The target is a bacterial toxin of the RelE/ParE family, from a type II toxin-antitoxin system.

Target sequence: MAGYLLVPEARTDLHEILNYIAEDSVDSALRVHSRFIEIFELLAENPDAGHYREDLTSRPVRFFPVYSYLVVYLAGTSPVQIVRVLGGAQDVETILN

Starting minibinder sequence: MLSDKEVSELLSEFAEEFIEEEYFEELKKAFKGPNAQKPPKKKLKKMVKEIQEEFEKEYKIEVTESDVFLLLLSALAEFLKRVNQ

Predicted complex (target, then binder):
């Protein structure tokens, strides 16, 4: 079975995002969490679905949007590795470099 | 010695059982129906702490709050699917 894994930093990213949402609405946090899981499974089955952003980083990571967040992942590994989950207001270039 | 994957699987099963044994009726009321009581924000944080403490006590394995939190959300999502079917 093809799969994905969240590296430790991505787990922390996702925790912070979902905890913030849960402070407002646990129902919303559950829906957002389920959507992230759906997308991680999609990326595991379709590693090329995301795009490179060579203007943001020279790292060999792809980007896939989920709501206002960016899933940053390595497509060339088995399982697919989710490296970061970043908010839209974050300075992605600084964070990844 | 258990691998990280084996610990994660064990923690996931523990969290699901914890919900069924300790919180089943309360969560069923909190999430069921359009006028259900919304769970308090403090409840989720309390559940994370309880699961972490009880797991570490029973298995003598340390786990992070992030790991417990994410697995708790997965367990809650699965619980809600079962309750709504």
């Amino acid at each position: 079975m093809a799969g994905y894994l969240l590296v430790p930093e991505a787990r922390t990213d996702l925790h912070e995002i979902l905890n913030y949402i849960a402070e407002d609405s646990v129902d919303s946090a559950l829906r957002v969490h389920s959507r992230f899981i759906e997308i991680f499974e999609l990326l595991a089955e379709n590693p090329d679905a995301g795009h490179y952003r060579e203007d943001l980083t020279s790292r060999p990571v792809r980007f896939f949007p989920v709501y206002s967040y960016l899933v940053v992942y390595l497509a060339g590994t088995s399982p697919v590795q989710i490296v970061r989950v970043l908010g839209g207001a974050q300075d992605v270039e600084t964070i990844l470099n | 010695m258990l691998s990280d994957k084996e610990v994660s699987e064990l923690l996931s099963e523990f969290a699901e059982e914890f919900i069924e044994e300790e919180y089943f009726e309360e969560l069923k009321k909190a999430f069921k129906g359009p006028n259900a009581q919304k769970p308090p924000k403090k409840k989720l944080k309390k559940m994370v702490k309880e699961i972490q403490e009880e797991f570490e006590k029973e298995y003598k394995i340390e786990v992070t709050e992030s790991d417990v939190f994410l697995l708790l959300l997965s367990a809650l999502a699965e619980f809600l699917k079962r309750v709504n079917q």

All structures and binding effects here are computed predictions, so experiments might tell a different story.

Q: What happens when the starting binder takes isoleucine in place of Lys41, isoleucine in place of Phe69 and alanine in place of Ser74? Lys41, in helix 2, rests against the target's Glu23. In helix 3, Phe69 lies across the target's His15, Leu18 and Asn19, while Ser74 grazes its His33.

A: This candidate is expected to be a far weaker binder. It has no reliable bound structure, so the new contacts are unknown. Losing the broad ring at position 69 is a plausible cause, but the mutations cannot be judged separately. The starting design remains the template, the design on which further mutations are made.

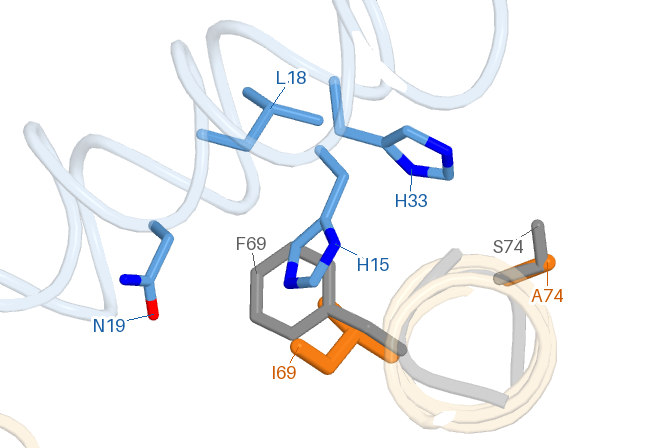
Isoleucine in place of Phe69 and alanine in place of Ser74, overlaid on the template's pose, with old side chains gray, new ones orange and the target's His15, Leu18, Asn19 and His33 blue. The close-ups each come from a single predicted structure, whose polar contacts are dashed; the discussion ignores those that don't recur across predictions.

Q: How does the binder fare with tyrosine in place of Lys41, the helix 2 residue that meets the target's Glu23?

A: It ranks higher and becomes the template. Tyr41 keeps the contact with Glu23, extends along the target's Ala22 and Asn19, and hydrogen bonds to Asn19. A flat ring tipped with a hydroxyl probably suits this partly polar surface better than a flexible lysine. Elsewhere, the binder's Glu65 now meets the target's His15, and the binder's Phe31 loses touch with the target's Asp27.

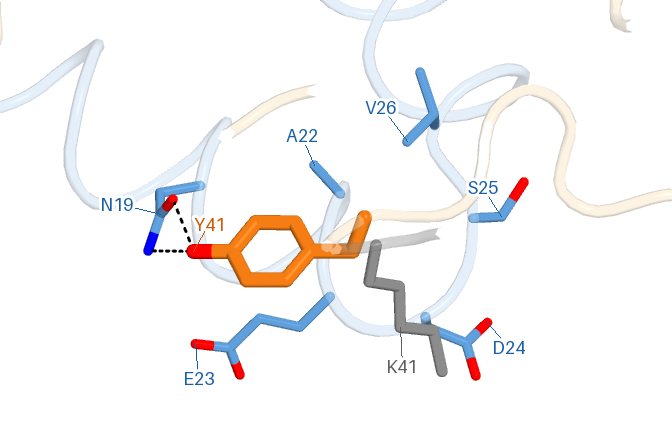
Tyrosine in place of Lys41, beside target residues including Asn19, Ala22 and Glu23.

Q: The binder's Ser66, in helix 3, touches the target's His15 and hydrogen bonds to it. What does alanine in its place do?

A: The mutation is predicted to be harmless but brings no gain, so the template keeps serine. Ala66 still sits against His15 without the hydrogen bond, which suggests that the bond adds little.

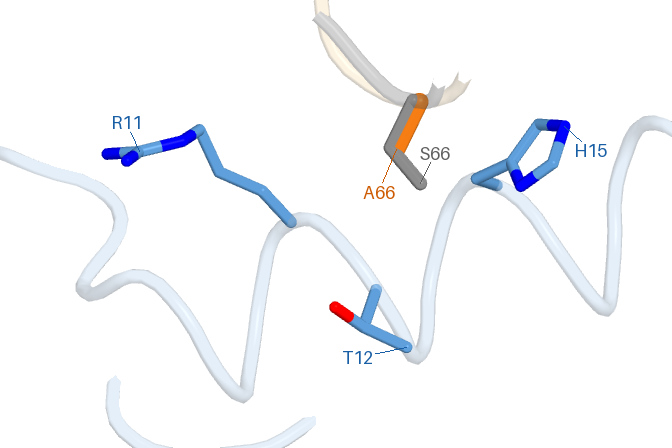
Alanine in place of Ser66, with the target's Arg11, Thr12 and His15.

Q: What about aspartate in place of the binder's Leu70, which leans on the target's Arg11 and Leu14 from helix 3?

A: This is predicted to be severely damaging, and leucine stays. The candidate cannot be placed on the target with confidence. Although Arg11 offers an opposite charge, the likely problem is that a short, charged side chain gives up hydrophobic contact and is costly to remove from water.

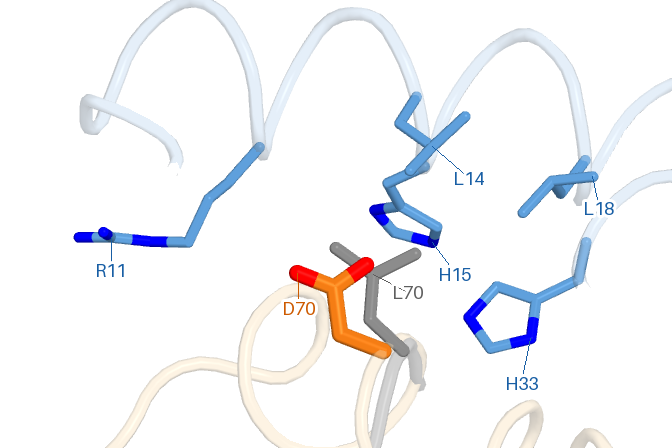
Aspartate in place of Leu70, overlaid on the template's pose near the target's Arg11, Leu14, His15, Leu18 and His33.

Q: In the template, the loop residue Pro39 only brushes the target's Val26. What comes of leucine in its place?

A: The candidate is expected to be a much stronger binder, and it is the new template. Leu39 settles against Val26, probably because its longer hydrophobic side chain covers a surface that proline hardly reaches. Removing proline may also let the loop adjust.

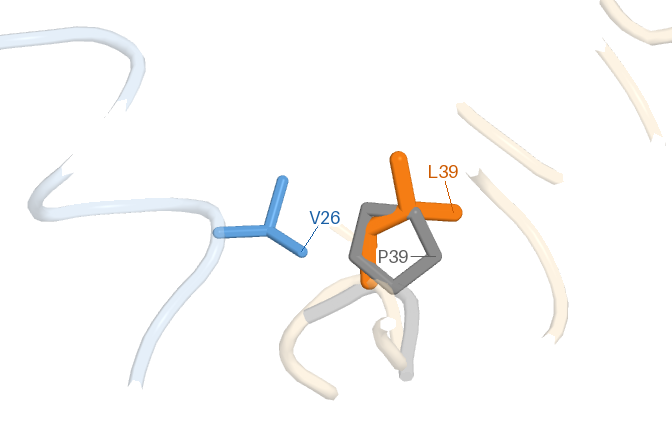
Leucine in place of Pro39, next to the target's Val26.

Q: How does aspartate do in place of the binder's Ser74, a helix 3 residue in faint contact with the target's His33?

A: It ranks about level with the template and is not carried forward. Asp74 makes a hydrogen bond to His33, but the cost of partly shielding a charge from water may cancel the benefit.

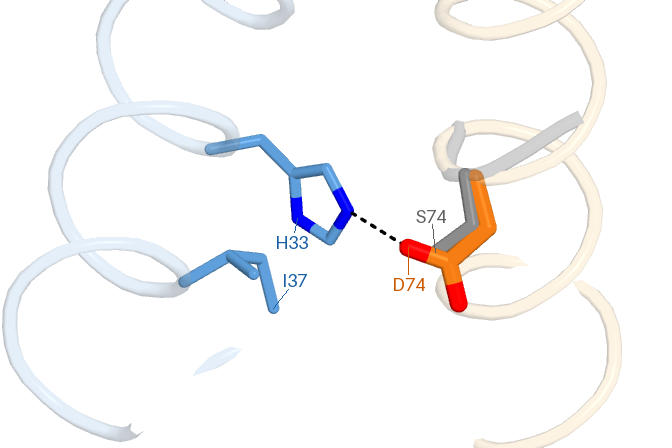
Aspartate in place of Ser74, with the target's His33 and Ile37.

Q: The binder's Tyr41 lies along the target's Asn19, Ala22 and Glu23 and hydrogen bonds to Asn19. What if isoleucine takes its place in helix 2?

A: The candidate ranks lower, so tyrosine is retained. Ile41 reaches Ala22 and Glu23 but loses Asn19 entirely, and the binder's Lys38 loses its contact and salt bridge with the target's Asp27. Neither lysine nor isoleucine at position 41 engages Asn19, which may be why tyrosine outranks both.

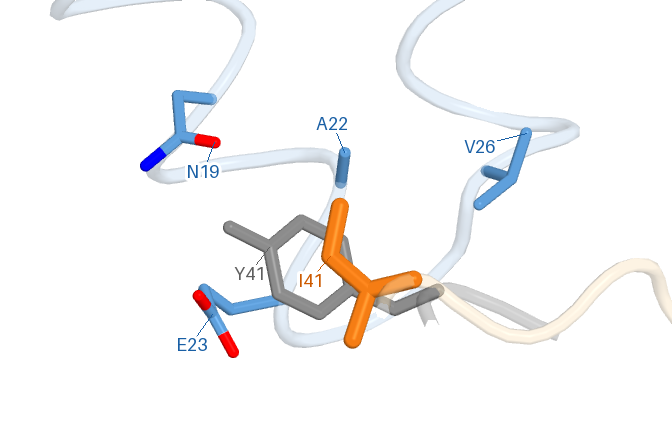
Isoleucine in place of Tyr41, facing the target's Asn19, Ala22, Glu23 and Val26.

Q: What is the effect of methionine in place of the binder's Leu73, which projects from helix 3 toward the target's Leu18, Leu30 and His33?

A: The swap is predicted to be tolerated, with no real change, and the template stands. On the target, Met73 keeps Leu30 and His33 and trades Leu18 for Ala29. One hydrophobic arrangement seems to serve about as well as the other.

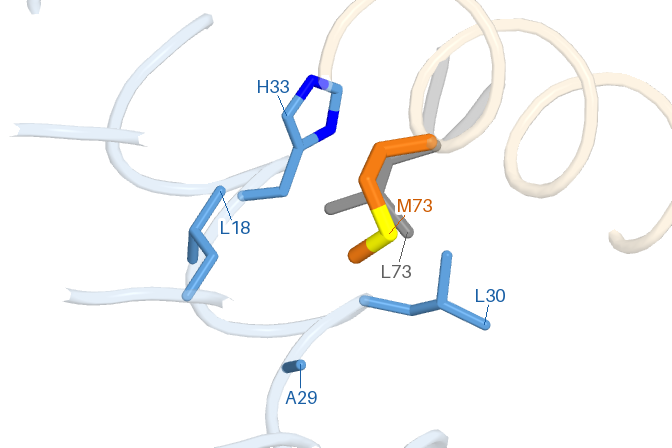
Methionine in place of Leu73, among the target's Leu18, Ala29, Leu30 and His33.

Q: What if the binder carries glutamine in place of Lys38, valine in place of Leu44 and histidine in place of Phe69? The loop's Lys38 forms a salt bridge with the target's Asp27, and Leu44 in helix 2 touches the target's Val26. Phe69 covers the target's His15, Leu18 and Asn19.

A: Together these are predicted to be very harmful, and none is kept. No dependable pose emerges. The mutations remove a charge, shorten a hydrophobic side chain and make a ring more polar, and any of these could matter. Both candidates that replace Phe69 fall far, which hints at its importance without isolating it.

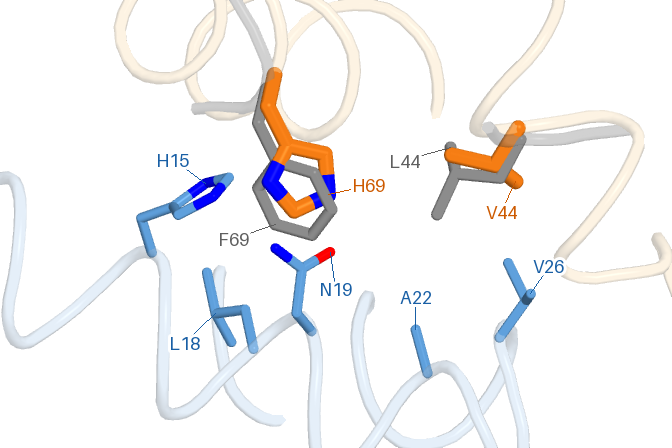
Histidine in place of Phe69 and valine in place of Leu44, with the target's His15, Leu18, Asn19, Ala22 and Val26.

Q: How does a candidate rank with tyrosine in place of Lys38, glutamate in place of Asp67 and glutamate in place of Leu70? In the template, Lys38 pairs with the target's Asp27, Asp67 in helix 3 forms a salt bridge with the target's Arg11, and Leu70 contacts the target's Arg11 and Leu14.

A: It ranks far lower, leaving the template unchanged. Tyr38 hardly reaches Asp27, and Glu67 touches Arg11 without a salt bridge. The binder's Ser66 also gains contact with Arg11. Glu70 forms its own salt bridge to Arg11 and a hydrogen bond to the target's His33, but leaves Leu14. Blame cannot be assigned to one mutation, though the result with aspartate at position 70 suggests that an acid is a poor substitute for this leucine.

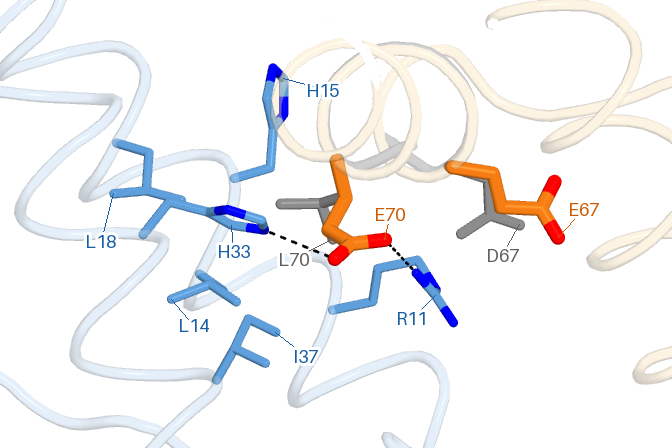
Glutamate in place of both Leu70 and Asp67, near target residues including Arg11, Leu14 and His33.

Q: What follows from phenylalanine in place of Lys38, lysine in place of Glu53 and leucine in place of Ala77 in the binder? Lys38 has its salt bridge to the target's Asp27, Glu53 in helix 2 has no lasting target contact, and Ala77 in helix 3 skims the target's Leu30 and Ser34.

A: Predicted binding is about the same, and the mutations are set aside. Phe38 touches Asp27 but cannot pair with its charge, while Lys53 stays out of the interface. Leu77 fits against the target's Leu30, His33 and Ser34, and His33 gains hydrogen bonds with the binder's Ser74 and the backbone of Leu70. Gains and losses may offset each other, or all may be small.

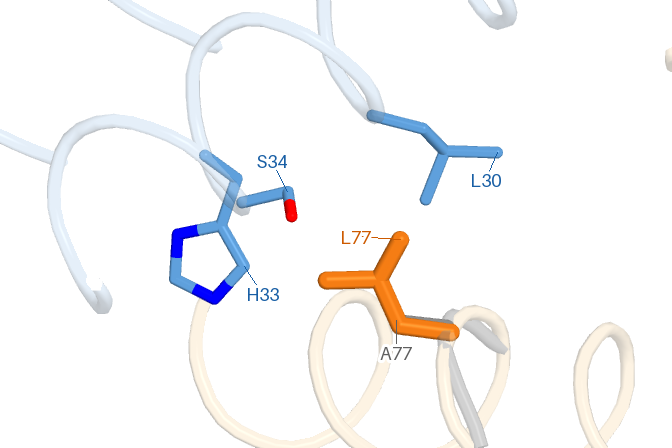
Leucine in place of Ala77, beside the target's Leu30, His33 and Ser34.

Q: And what of leucine in place of Ser8, isoleucine in place of Ala77 and arginine in place of Leu80? The binder's Ser8, in helix 1, makes no consistent contact. In helix 3, Ala77 just reaches the target's Leu30 and Ser34, and Leu80 grazes that same Leu30.

A: This combination is predicted to be advantageous and becomes the template. Leu8 meets the target's Arg11, which also gains a salt bridge with the binder's Asp4. Ile77 nestles against the target's Leu30, His33 and Ser34, and Arg80 lies against Leu30. The binder's Ser74 and Leu70 backbone hydrogen bond to His33, while its Lys38 lets go of the target's Asp27. Fuller coverage around Arg11 and Leu30 probably explains the gain, though no single mutation can claim it.

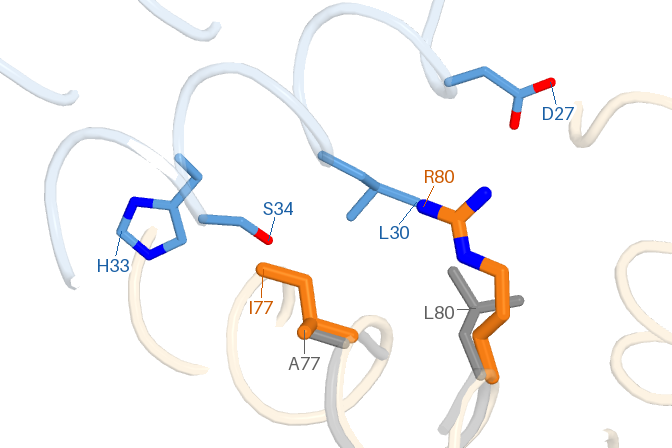
Isoleucine in place of Ala77 and arginine in place of Leu80, with the target's Asp27, Leu30, His33 and Ser34.

Q: The binder's Leu39 sits against the target's Val26. How does isoleucine compare in this loop position?

A: The candidate is expected to be neither a stronger nor a weaker binder, so leucine remains. Ile39 makes the same contact, suggesting that hydrophobic bulk matters more here than where the side chain branches.

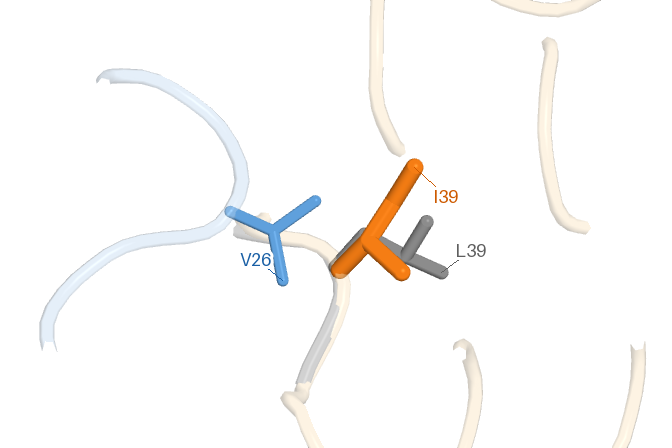
Isoleucine in place of Leu39, next to the target's Val26.

Q: What happens with lysine in place of Glu21, glycine in place of Leu73 and lysine in place of Arg80? The binder's Glu21, in helix 1, has no regular partner on the target. Leu73 contacts the target's Leu18, Leu30 and His33, and Arg80 also touches Leu30.

A: The set is predicted to be tolerated, ranking alongside the template without replacing it. Neither new lysine holds a target contact, and Gly73 only skims Leu30 and His33. The binder's Leu70 and Ser74 lose their hydrogen bonds to His33, although Leu70 now rests against that residue. The contacts do not readily explain why losing so much costs so little.

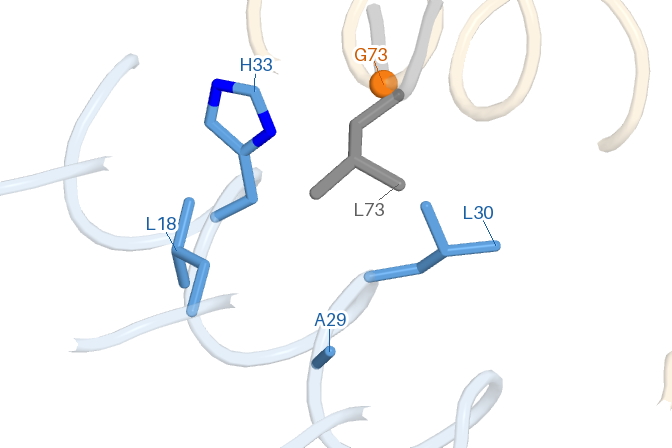
Glycine in place of Leu73, with the target's Leu18, Ala29, Leu30 and His33.

Q: What does phenylalanine do in place of the binder's Leu76, another helix 3 neighbor of the target's Leu30?

A: The ranking hardly moves, and the template keeps leucine. Phe76 still contacts Leu30, but the binder's Ile77 no longer does, so the larger ring may simply redistribute the packing.

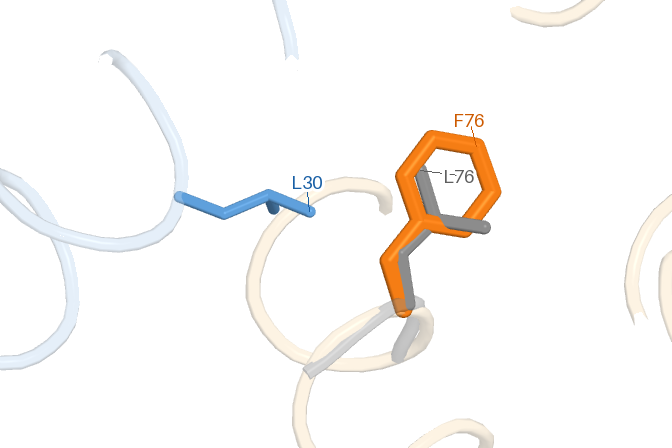
Phenylalanine in place of Leu76, beside the target's Leu30.

Q: How does the binder respond to isoleucine in place of Ser66, the helix 3 residue that hydrogen bonds to the target's His15?

A: The mutation is predicted to be harmless, with no advantage, and is not adopted. Ile66 spreads over the target's Arg11, Thr12 and His15 but gives up the hydrogen bond. The binder also loses Asp4's salt bridge to Arg11, Glu65's contact with His15 and Leu70's backbone bond to the target's His33. As with alanine, the result suggests a permissive position.

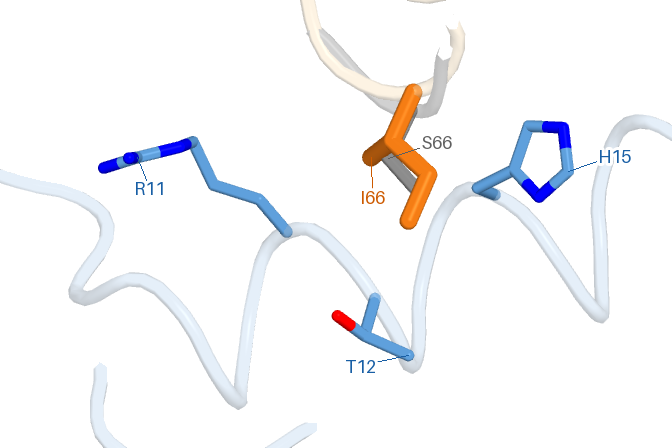
Isoleucine in place of Ser66, with the target's Arg11, Thr12 and His15.

The best design overall carries Leu8, Leu39, Tyr41, Ile77 and Arg80, and it is expected to be a much stronger binder than the starting design.

Final sequence: MLSDKEVLELLSEFAEEFIEEEYFEELKKAFKGPNAQKLPYKKLKKMVKEIQEEFEKEYKIEVTESDVFLLLLSALIEFRKRVNQ

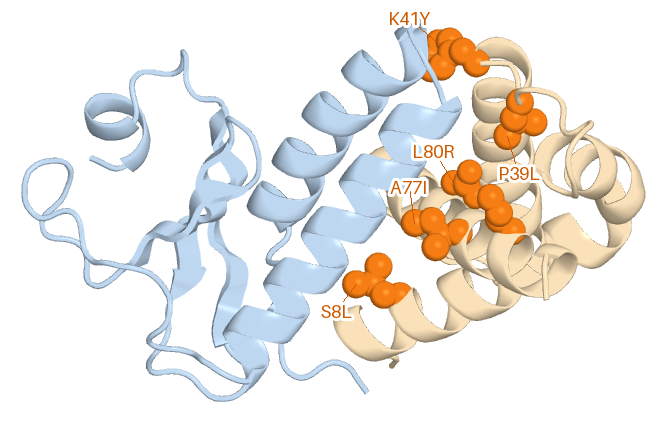
The whole final complex, with the target pale blue, the binder pale orange and the side chains that differ from the start shown as orange spheres.

The predictions favor a binder that lays hydrophobic side chains over the target's Leu14, Leu18, Val26 and Leu30. Helix 3 supplies most of this surface, and the evidence there is clearest for keeping leucine at binder position 70. Phenylalanine at 69 also looks worth keeping, although it is only ever replaced alongside other mutations. Outside that helix, the predictions favor leucine or isoleucine at 39 to cover the target's Val26, and tyrosine at 41 to span the target's Asn19, Ala22 and Glu23. The binder's Leu8, Ile77 and Arg80 are favored as a group, extending the interface around the target's Arg11 and Leu30.

Binder positions 66, 73, 74 and 76 touch the target but accept the substitutions tried, and adding or removing a hydrogen bond at 74 or 66 makes little predicted difference. The things to avoid are an acidic residue at 70, even with the target's Arg11 nearby, proline at 39, and a side chain at 41 that falls short of the target's Asn19.